# Substitutions in a nanobody against a DUF5082 domain-containing protein

The target is a DUF5082 domain-containing protein, with this sequence: MQKIKHYLNNTVKACVQNFMYFRTASAYKRLADINGLKNIKQNEIKLLTSEKEQLQITLETYEIKPTDHLKNNRQPLINKLNTIDNDIDEIESLLLNLEEEKRNIQYEILLLSNVK

The starting nanobody, numbered sequentially along its chain, is: EVQLQASGGGFVQPGGSLRLSCAASGSPISSYTVGWFRQAPGKEREFVSAISRYSPDLSYYADSVKGRFTISRDNSKNTVYLQMNSLRAEDTATYYCAPLWQLKSPGDYDYWGQGTQVTVSS

Co-folded model of the target and the binder:
Amino acid sequence: MQKIKHYLNNTVKACVQNFMYFRTASAYKRLADINGLKNIKQNEIKLLTSEKEQLQITLETYEIKPTDHLKNNRQPLINKLNTIDNDIDEIESLLLNLEEEKRNIQYEILLLSNVK
Amino acid sequence: EVQLQASGGGFVQPGGSLRLSCAASGSPISSYTVGWFRQAPGKEREFVSAISRYSPDLSYYADSVKGRFTISRDNSKNTVYLQMNSLRAEDTATYYCAPLWQLKSPGDYDYWGQGTQVTVSS
Repeated sequence: MQKIKHYLNNTVKACVQNFMYFRTASAYKRLADINGLKNIKQNEIKLLTSEKEQLQITLETYEIKPTDHLKNNRQPLINKLNTIDNDIDEIESLLLNLEEEKRNIQYEILLLSNVK
Repeated sequence: EVQLQASGGGFVQPGGSLRLSCAASGSPISSYTVGWFRQAPGKEREFVSAISRYSPDLSYYADSVKGRFTISRDNSKNTVYLQMNSLRAEDTATYYCAPLWQLKSPGDYDYWGQGTQVTVSS
């Protein structure tokens, strides 16, 4: 009886330790994936911001020197600018969600490190 | 729906050059902001460069590659290129190309395929 109970307790401890190891490794991988995606999206915003600045300068030129050709050319540029603004807003919303997910994973790692 | 295929990797010495290709099928490459990304073993996937769908001549580079790498697009070949010059050991990675808009979660990495290996070693 006592030898069987001791054996079962050791087996359970080994299973729990193995489960905690895989849970911890999974959490670190998910964190790395989130950080990589944040980096990519932060750089996408920098690209879009640069294009927005170029379009704004071009539009200012049309306002200073209005001609018949400028009237036809302004609306396509305004449409592009609005599309860029919408894309930036979507990415900023995504980045907020990724930051929240990052914090949740970090809390999970903290909890896993306190189970022993 | 666009499908992108990265190719052109290989082994080079430090200081050497390679040109990667990102060939598109299913849609015109010009309709997408196309990015290059890389991942070394044990590291996070990172941004390398992108070329804008909104301005054909506008491109952006990560600081670590600025001045050494050049992204370009040839719409007649439906292909985006990454010219990599002055290669360093730290540029060793698998390189991927993808449309930036598709990437909204880590699960989306699976759509980028296997990428192309670049190894910089003496």

All structures and changes in binding described here are computed predictions, not measurements.

Mutant 1. L to I at position 103 ties with the starting design in predicted binding. In the binder's CDR3 loop, L103 rests against target L37 and I40, and its backbone hydrogen-bonds to target K41. Isoleucine keeps that bond but loses the side-chain contacts. Its similar size and hydrophobicity may be why it is tolerated. The starting design remains the current lead.

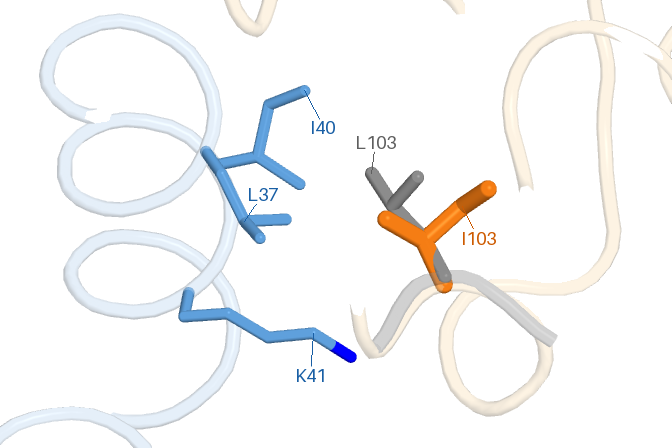
L to I at position 103, with the old side chain in gray, the new one in orange and target L37, I40 and K41 in blue. The close-ups each come from a single predicted structure, whose polar contacts are dashed; the discussion ignores those that don't recur across predictions.

Mutant 2. For L to R at position 100, the predicted effect on binding is neutral. This CDR3 leucine lies against target E44 and makes a backbone hydrogen bond to target K41. Arginine adds a salt bridge to that glutamate, but the K41 bond disappears, as does a hydrogen bond from the binder's own E44 to target N35. The gain and the losses may cancel, and leucine stays.

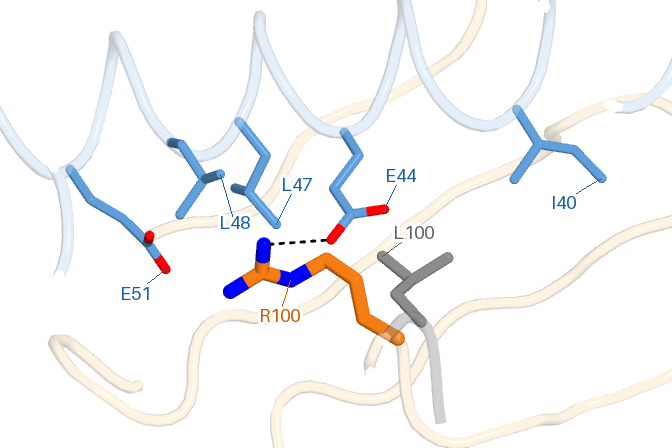
L to R at position 100, with target I40, E44, L47, L48 and E51.

Mutant 3. When P changes to F at position 106, modelled binding suffers badly. The CDR3 proline nestles against target D33, I34 and L37, whereas the mutant cannot be placed reliably on the target. Proline is compact and restricts the backbone, so a large aromatic ring could crowd the site or alter the loop's shape.

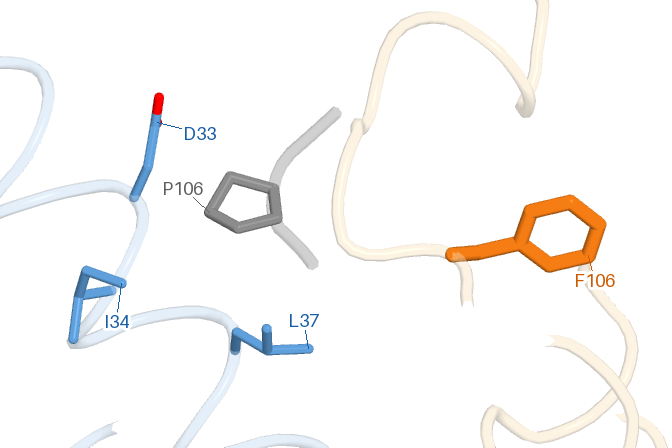
P to F at position 106, with the mutant laid onto the earlier design's pose beside target D33, I34 and L37.

Mutant 4. With S to D at position 59, predicted affinity stays where it was. S59 in CDR2 only grazes target L47, and aspartate makes no lasting contact with the target. The position seems too peripheral for the added charge to matter, and the substitution is not kept.

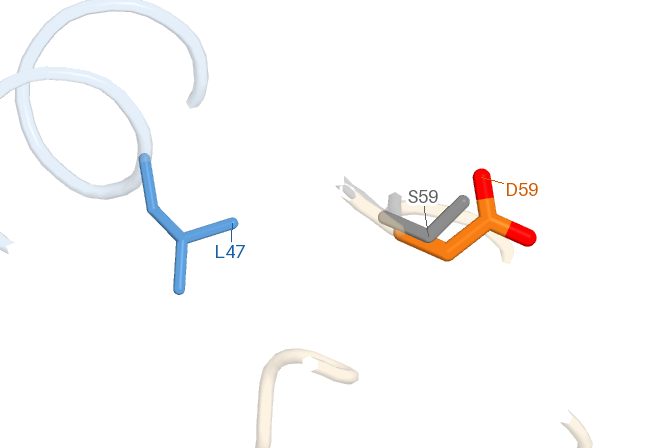
S to D at position 59, with target L47.

Mutant 5. Changing S to M at position 105 gives a binder expected to hold the target more loosely than the current lead. At this CDR3 position, serine and methionine both merely brush target L37. The longer hydrophobic side chain finds no extra packing, but the contacts do not explain the decline.

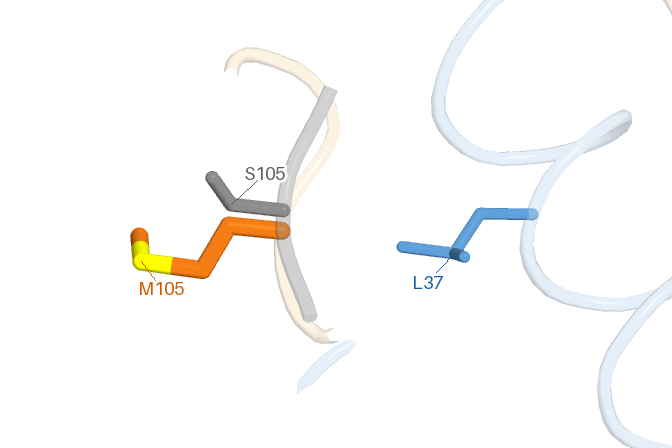
S to M at position 105, with target L37.

Mutant 6. Comparing S to H at position 52 with the current lead, the predicted advantage goes to the lead. S52 in CDR2 touches target E51 and hydrogen-bonds to it. Histidine keeps both interactions and also reaches target L47. Elsewhere, binder W101 gains contact with target E44 and L48, while binder L58 loses target L47 and S50. The ring may displace its neighbor L58, at a cost that the new contacts do not repay.

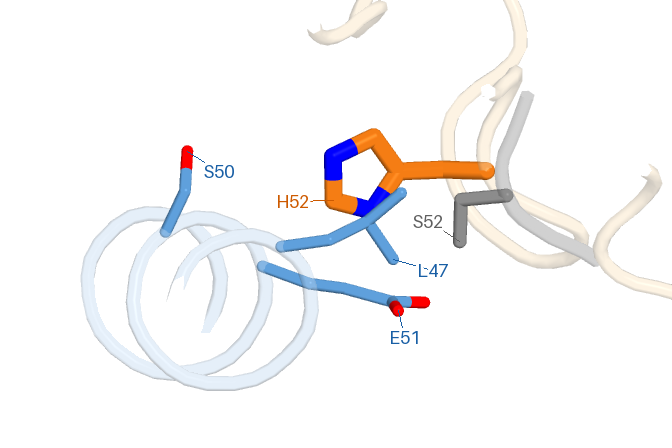
S to H at position 52, with target L47, S50 and E51.

Mutant 7. For L to W at position 103, the computed binding outlook is strongly negative. Leucine fits against target L37 and I40 while its backbone bonds to K41, but with tryptophan no dependable bound arrangement emerges. Since isoleucine is tolerated, the likely problem is the bulk of the indole ring.

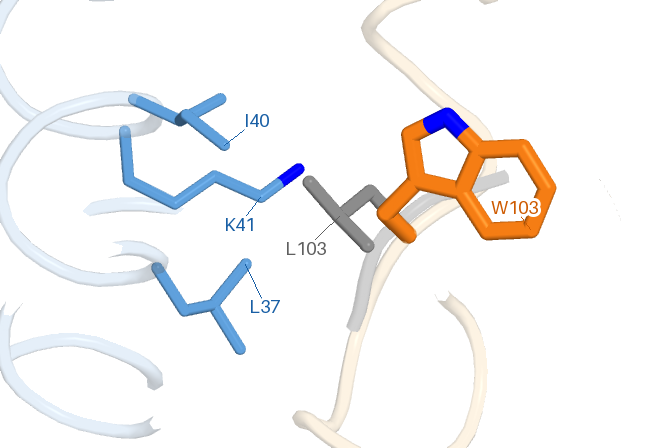
L to W at position 103, with target L37, I40 and K41.

Mutant 8. When S changes to A at position 55, predicted binding is unaffected. Both residues make only glancing contact with target Q54, which suggests that this CDR2 hydroxyl contributes little. The current lead is unchanged.

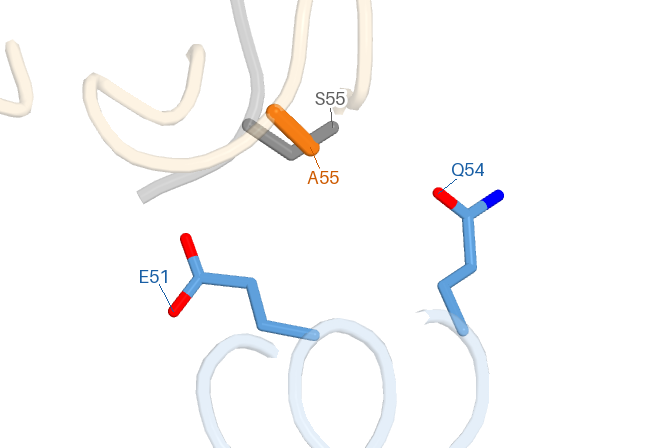
S to A at position 55, with target E51 and Q54.

Mutant 9. With G to S at position 107, predicted affinity rises. Neither residue makes steady contact with the target. Nearby in CDR3, however, Y109 now leans on target D33 and hydrogen-bonds to its backbone, in addition to its existing bond to the backbone of target L37. Serine allows fewer backbone conformations than glycine, so it may steady the loop in a shape that presents the tyrosine better. This mutant becomes the current lead.

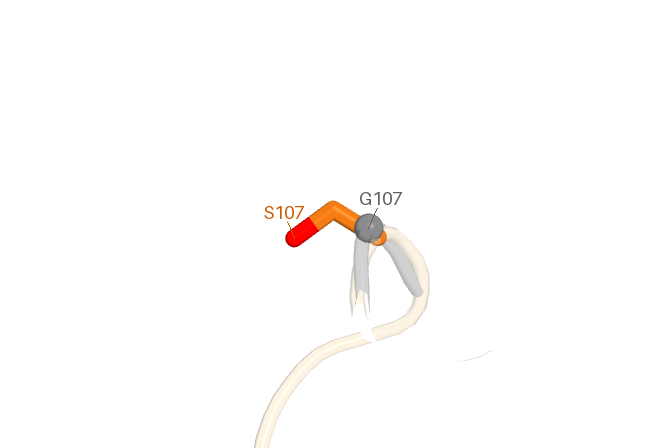
G to S at position 107, with no target residue close enough to be drawn.

Mutant 10. Changing Y to S at position 109 is predicted to loosen binding greatly. Tyrosine reaches the backbone of target D33 and L37, while serine holds no stable contact. Binder E44 also loses target A32 and N35. New hydrogen bonds, from binder S55 and Y60 to target E51 and from the backbone of binder W101 to target E44, do not compensate. Serine has a hydroxyl too, but probably on too short a side chain.

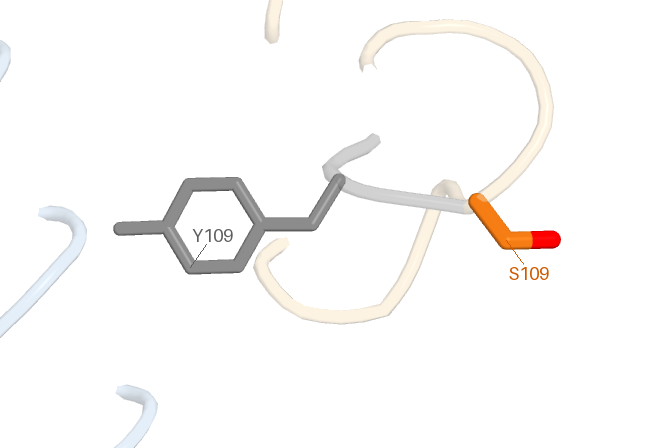
Y to S at position 109, with the old binder laid onto the new pose and no target residue close enough to be drawn.

Mutant 11. Set against the current lead, P to L at position 106 comes off worse in predicted binding. Leucine touches the same target residues as proline, D33, I34 and L37, and binder S52 gains contact with target E51. Yet binder Y109 loses both its packing and its hydrogen bond at target D33. Together with the phenylalanine result, this suggests that proline shapes the loop as well as touching the target.

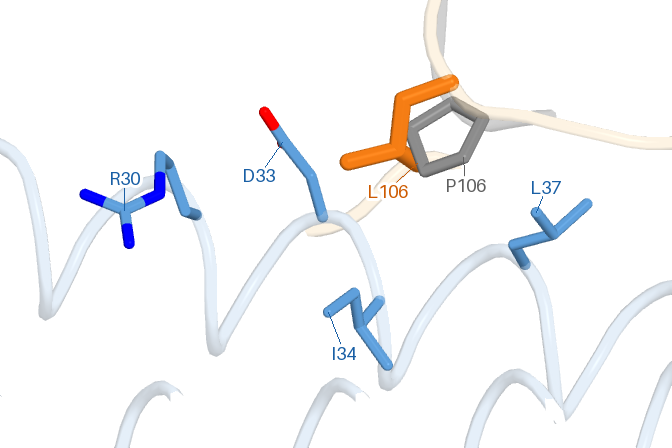
P to L at position 106, with target R30, D33, I34 and L37.

Mutant 12. For L to S at position 103, the predicted effect on binding is sharply negative. In the current lead, leucine sits against target L37, I40 and K41. Serine retains only the backbone hydrogen bond to K41, the binder shifts on the target, and binder E44 loses target A32 and N35. A small polar side chain appears to suit this largely hydrophobic patch no better than an oversized one.

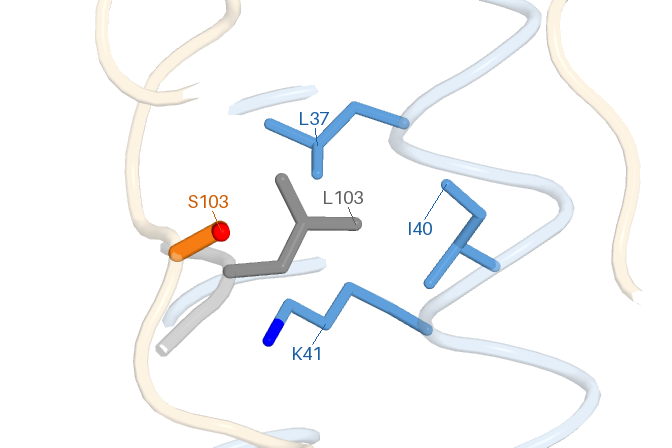
L to S at position 103, with target L37, I40 and K41.

Mutant 13. When Y changes to H at position 109, modelled binding suffers severely. The tyrosine bonds to the backbone of target D33 and L37, but the mutant's placement is too uncertain for contacts to be assigned. Histidine is aromatic and can form hydrogen bonds, so its shorter reach is a plausible cause.

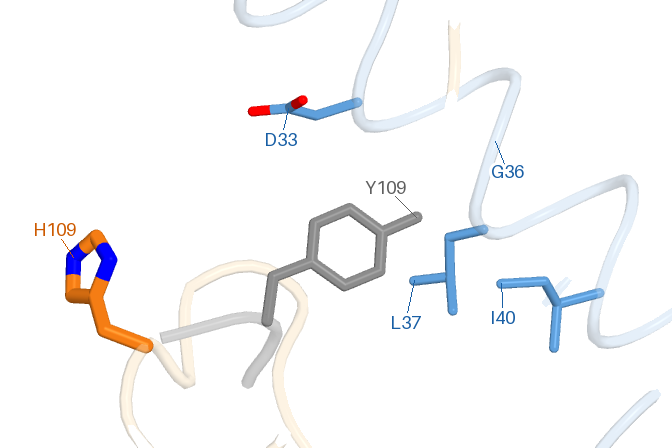
Y to H at position 109, with the mutant laid onto the earlier design's pose beside target D33, G36, L37 and I40.

Mutant 14. With Q to L at position 102, computed affinity rises. Neither glutamine nor leucine engages the target consistently from this CDR3 position. The adjacent W101, though, now settles against target D87, E90 and I91, while binder L103 gives up its contact with target I40. The substitution may rearrange the loop so that the broad tryptophan ring can cover another helical stretch of the target. This mutant, carrying both S107 and L102, becomes the current lead.

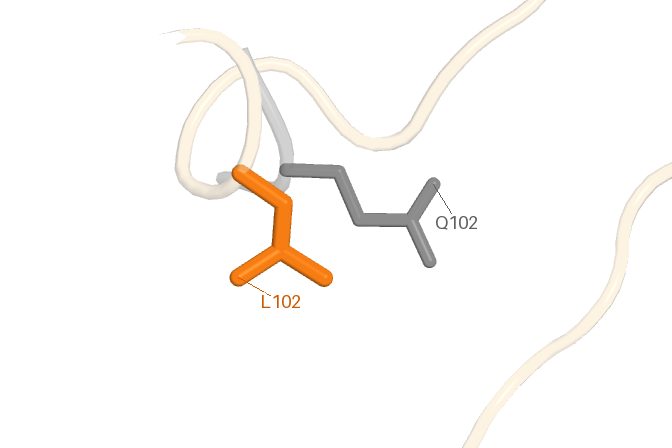
Q to L at position 102, with no target residue close enough to be drawn.

Mutant 15. Y to H at position 109, now made in the lead carrying L102, leaves that lead with a large advantage in predicted binding. Tyrosine lies against target D33 and L37 and bonds to their backbone, whereas histidine only skims target K29. Binder W101 also loses target D87, E90 and I91. New contacts from binder L103 and W112 to target I40, and from binder P106 to target L98, do not make up the difference. Tyrosine thus appears important in both backgrounds.

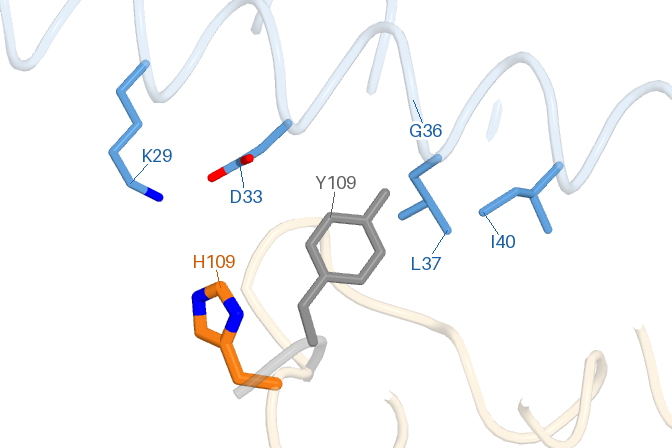
Y to H at position 109, with target K29, D33, G36, L37 and I40.

Mutant 16. For Y to R at position 109, the modelled binding outlook is very poor. The tyrosine's hold on target D33 and L37 gives way to a complex with no trustworthy geometry. Arginine is long and donates hydrogen bonds, so reach alone seems insufficient. The site probably favors a hydroxyl held in place by a rigid ring.

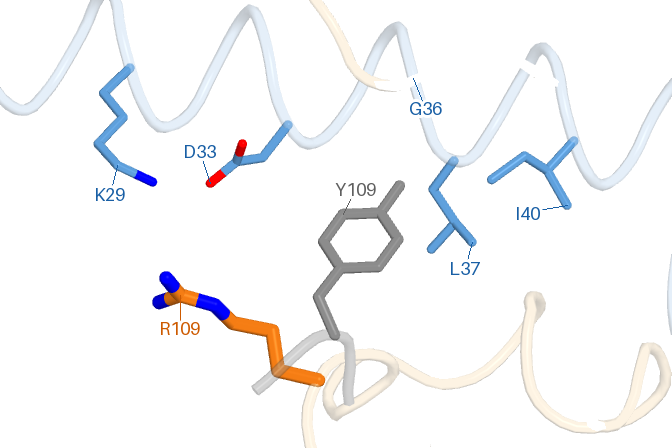
Y to R at position 109, with the mutant laid onto the earlier design's pose beside target K29, D33, G36, L37 and I40.

Mutant 17. When L changes to F at position 100, predicted binding weakens greatly. Phenylalanine preserves leucine's contact with target E44 and the backbone bond to K41, and it adds target I40. Binder L103 also gains target L37 and I40. However, binder Y54 loses target L48, and binder W101 loses target D87 and E90. The larger ring may improve local packing while disturbing the fit farther along the interface.

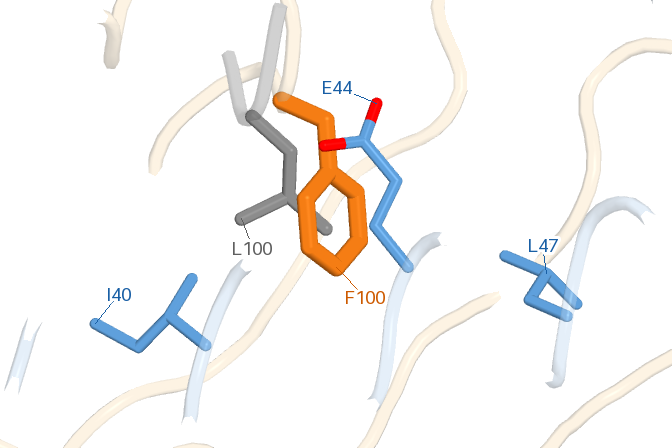
L to F at position 100, with target I40, E44 and L47.

Mutant 18. With S to F at position 52, predicted affinity falls steeply. In the current lead, serine sits against target L47, while the mutant finds no well-defined position on the target. Histidine is also unfavorable here, which suggests there is little room for a ring.

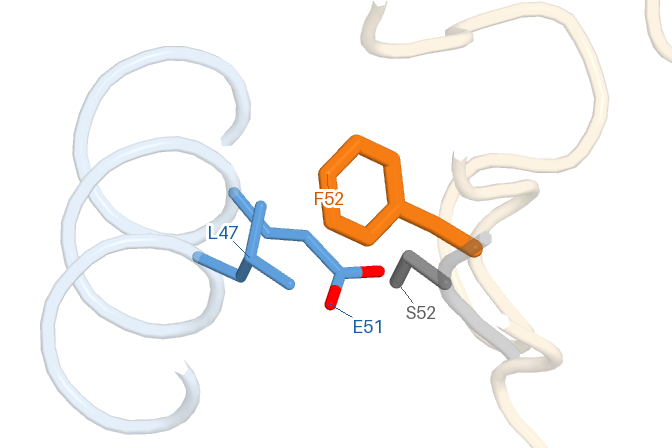
S to F at position 52, with target L47 and E51.

The best design overall is mutant 14, which combines G to S at position 107 with Q to L at position 102. It is predicted to bind far better than the starting nanobody, with moderate confidence in the modelled interface. Its sequence is: EVQLQASGGGFVQPGGSLRLSCAASGSPISSYTVGWFRQAPGKEREFVSAISRYSPDLSYYADSVKGRFTISRDNSKNTVYLQMNSLRAEDTATYYCAPLWLLKSPSDYDYWGQGTQVTVSS

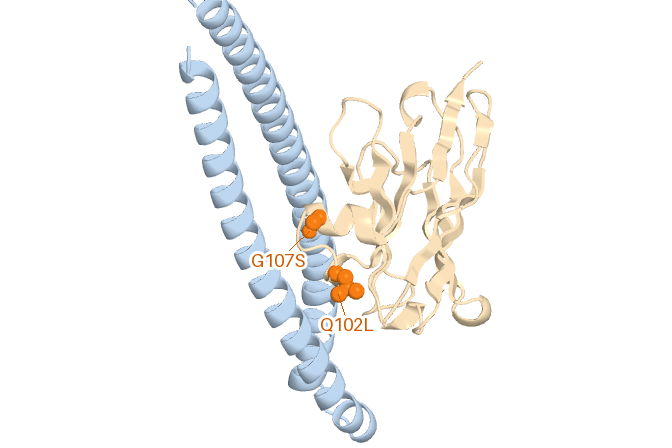
The whole final complex, with the target in pale blue, the binder in pale orange and the changed side chains, L102 and S107, as orange spheres.

The predictions favor a binder that covers the target's helical surface from A32 to E51 and extends to the stretch from K80 to I91. Framework residues F37, F47 and Y60 lay aromatic rings along target I40, N43, K46 and L47, and binder E44 hydrogen-bonds to target N35. In CDR2, R53 forms a salt bridge with target D87, Y54 spans both stretches, and L58 meets target L47 and E51. In CDR3, W101 covers target D87, E90 and I91. None of these binder residues is substituted here, so their importance is inferred from contacts alone.

Among the tested binder positions, the predictions favor tyrosine at 109 to bond with the target backbone, proline at 106, a medium-sized aliphatic side chain at 103 and a small residue such as serine at 52. Position 100 accepts leucine or arginine, and the peripheral positions 55 and 59 tolerate alanine and aspartate, respectively. The predictions argue against rings at 52, 100 and 103, serine at 103, methionine at 105, and replacing P106 or Y109. Both predicted gains come from CDR3 residues with no steady target contact, L102 and S107, which appear to help W101 and Y109 meet the target.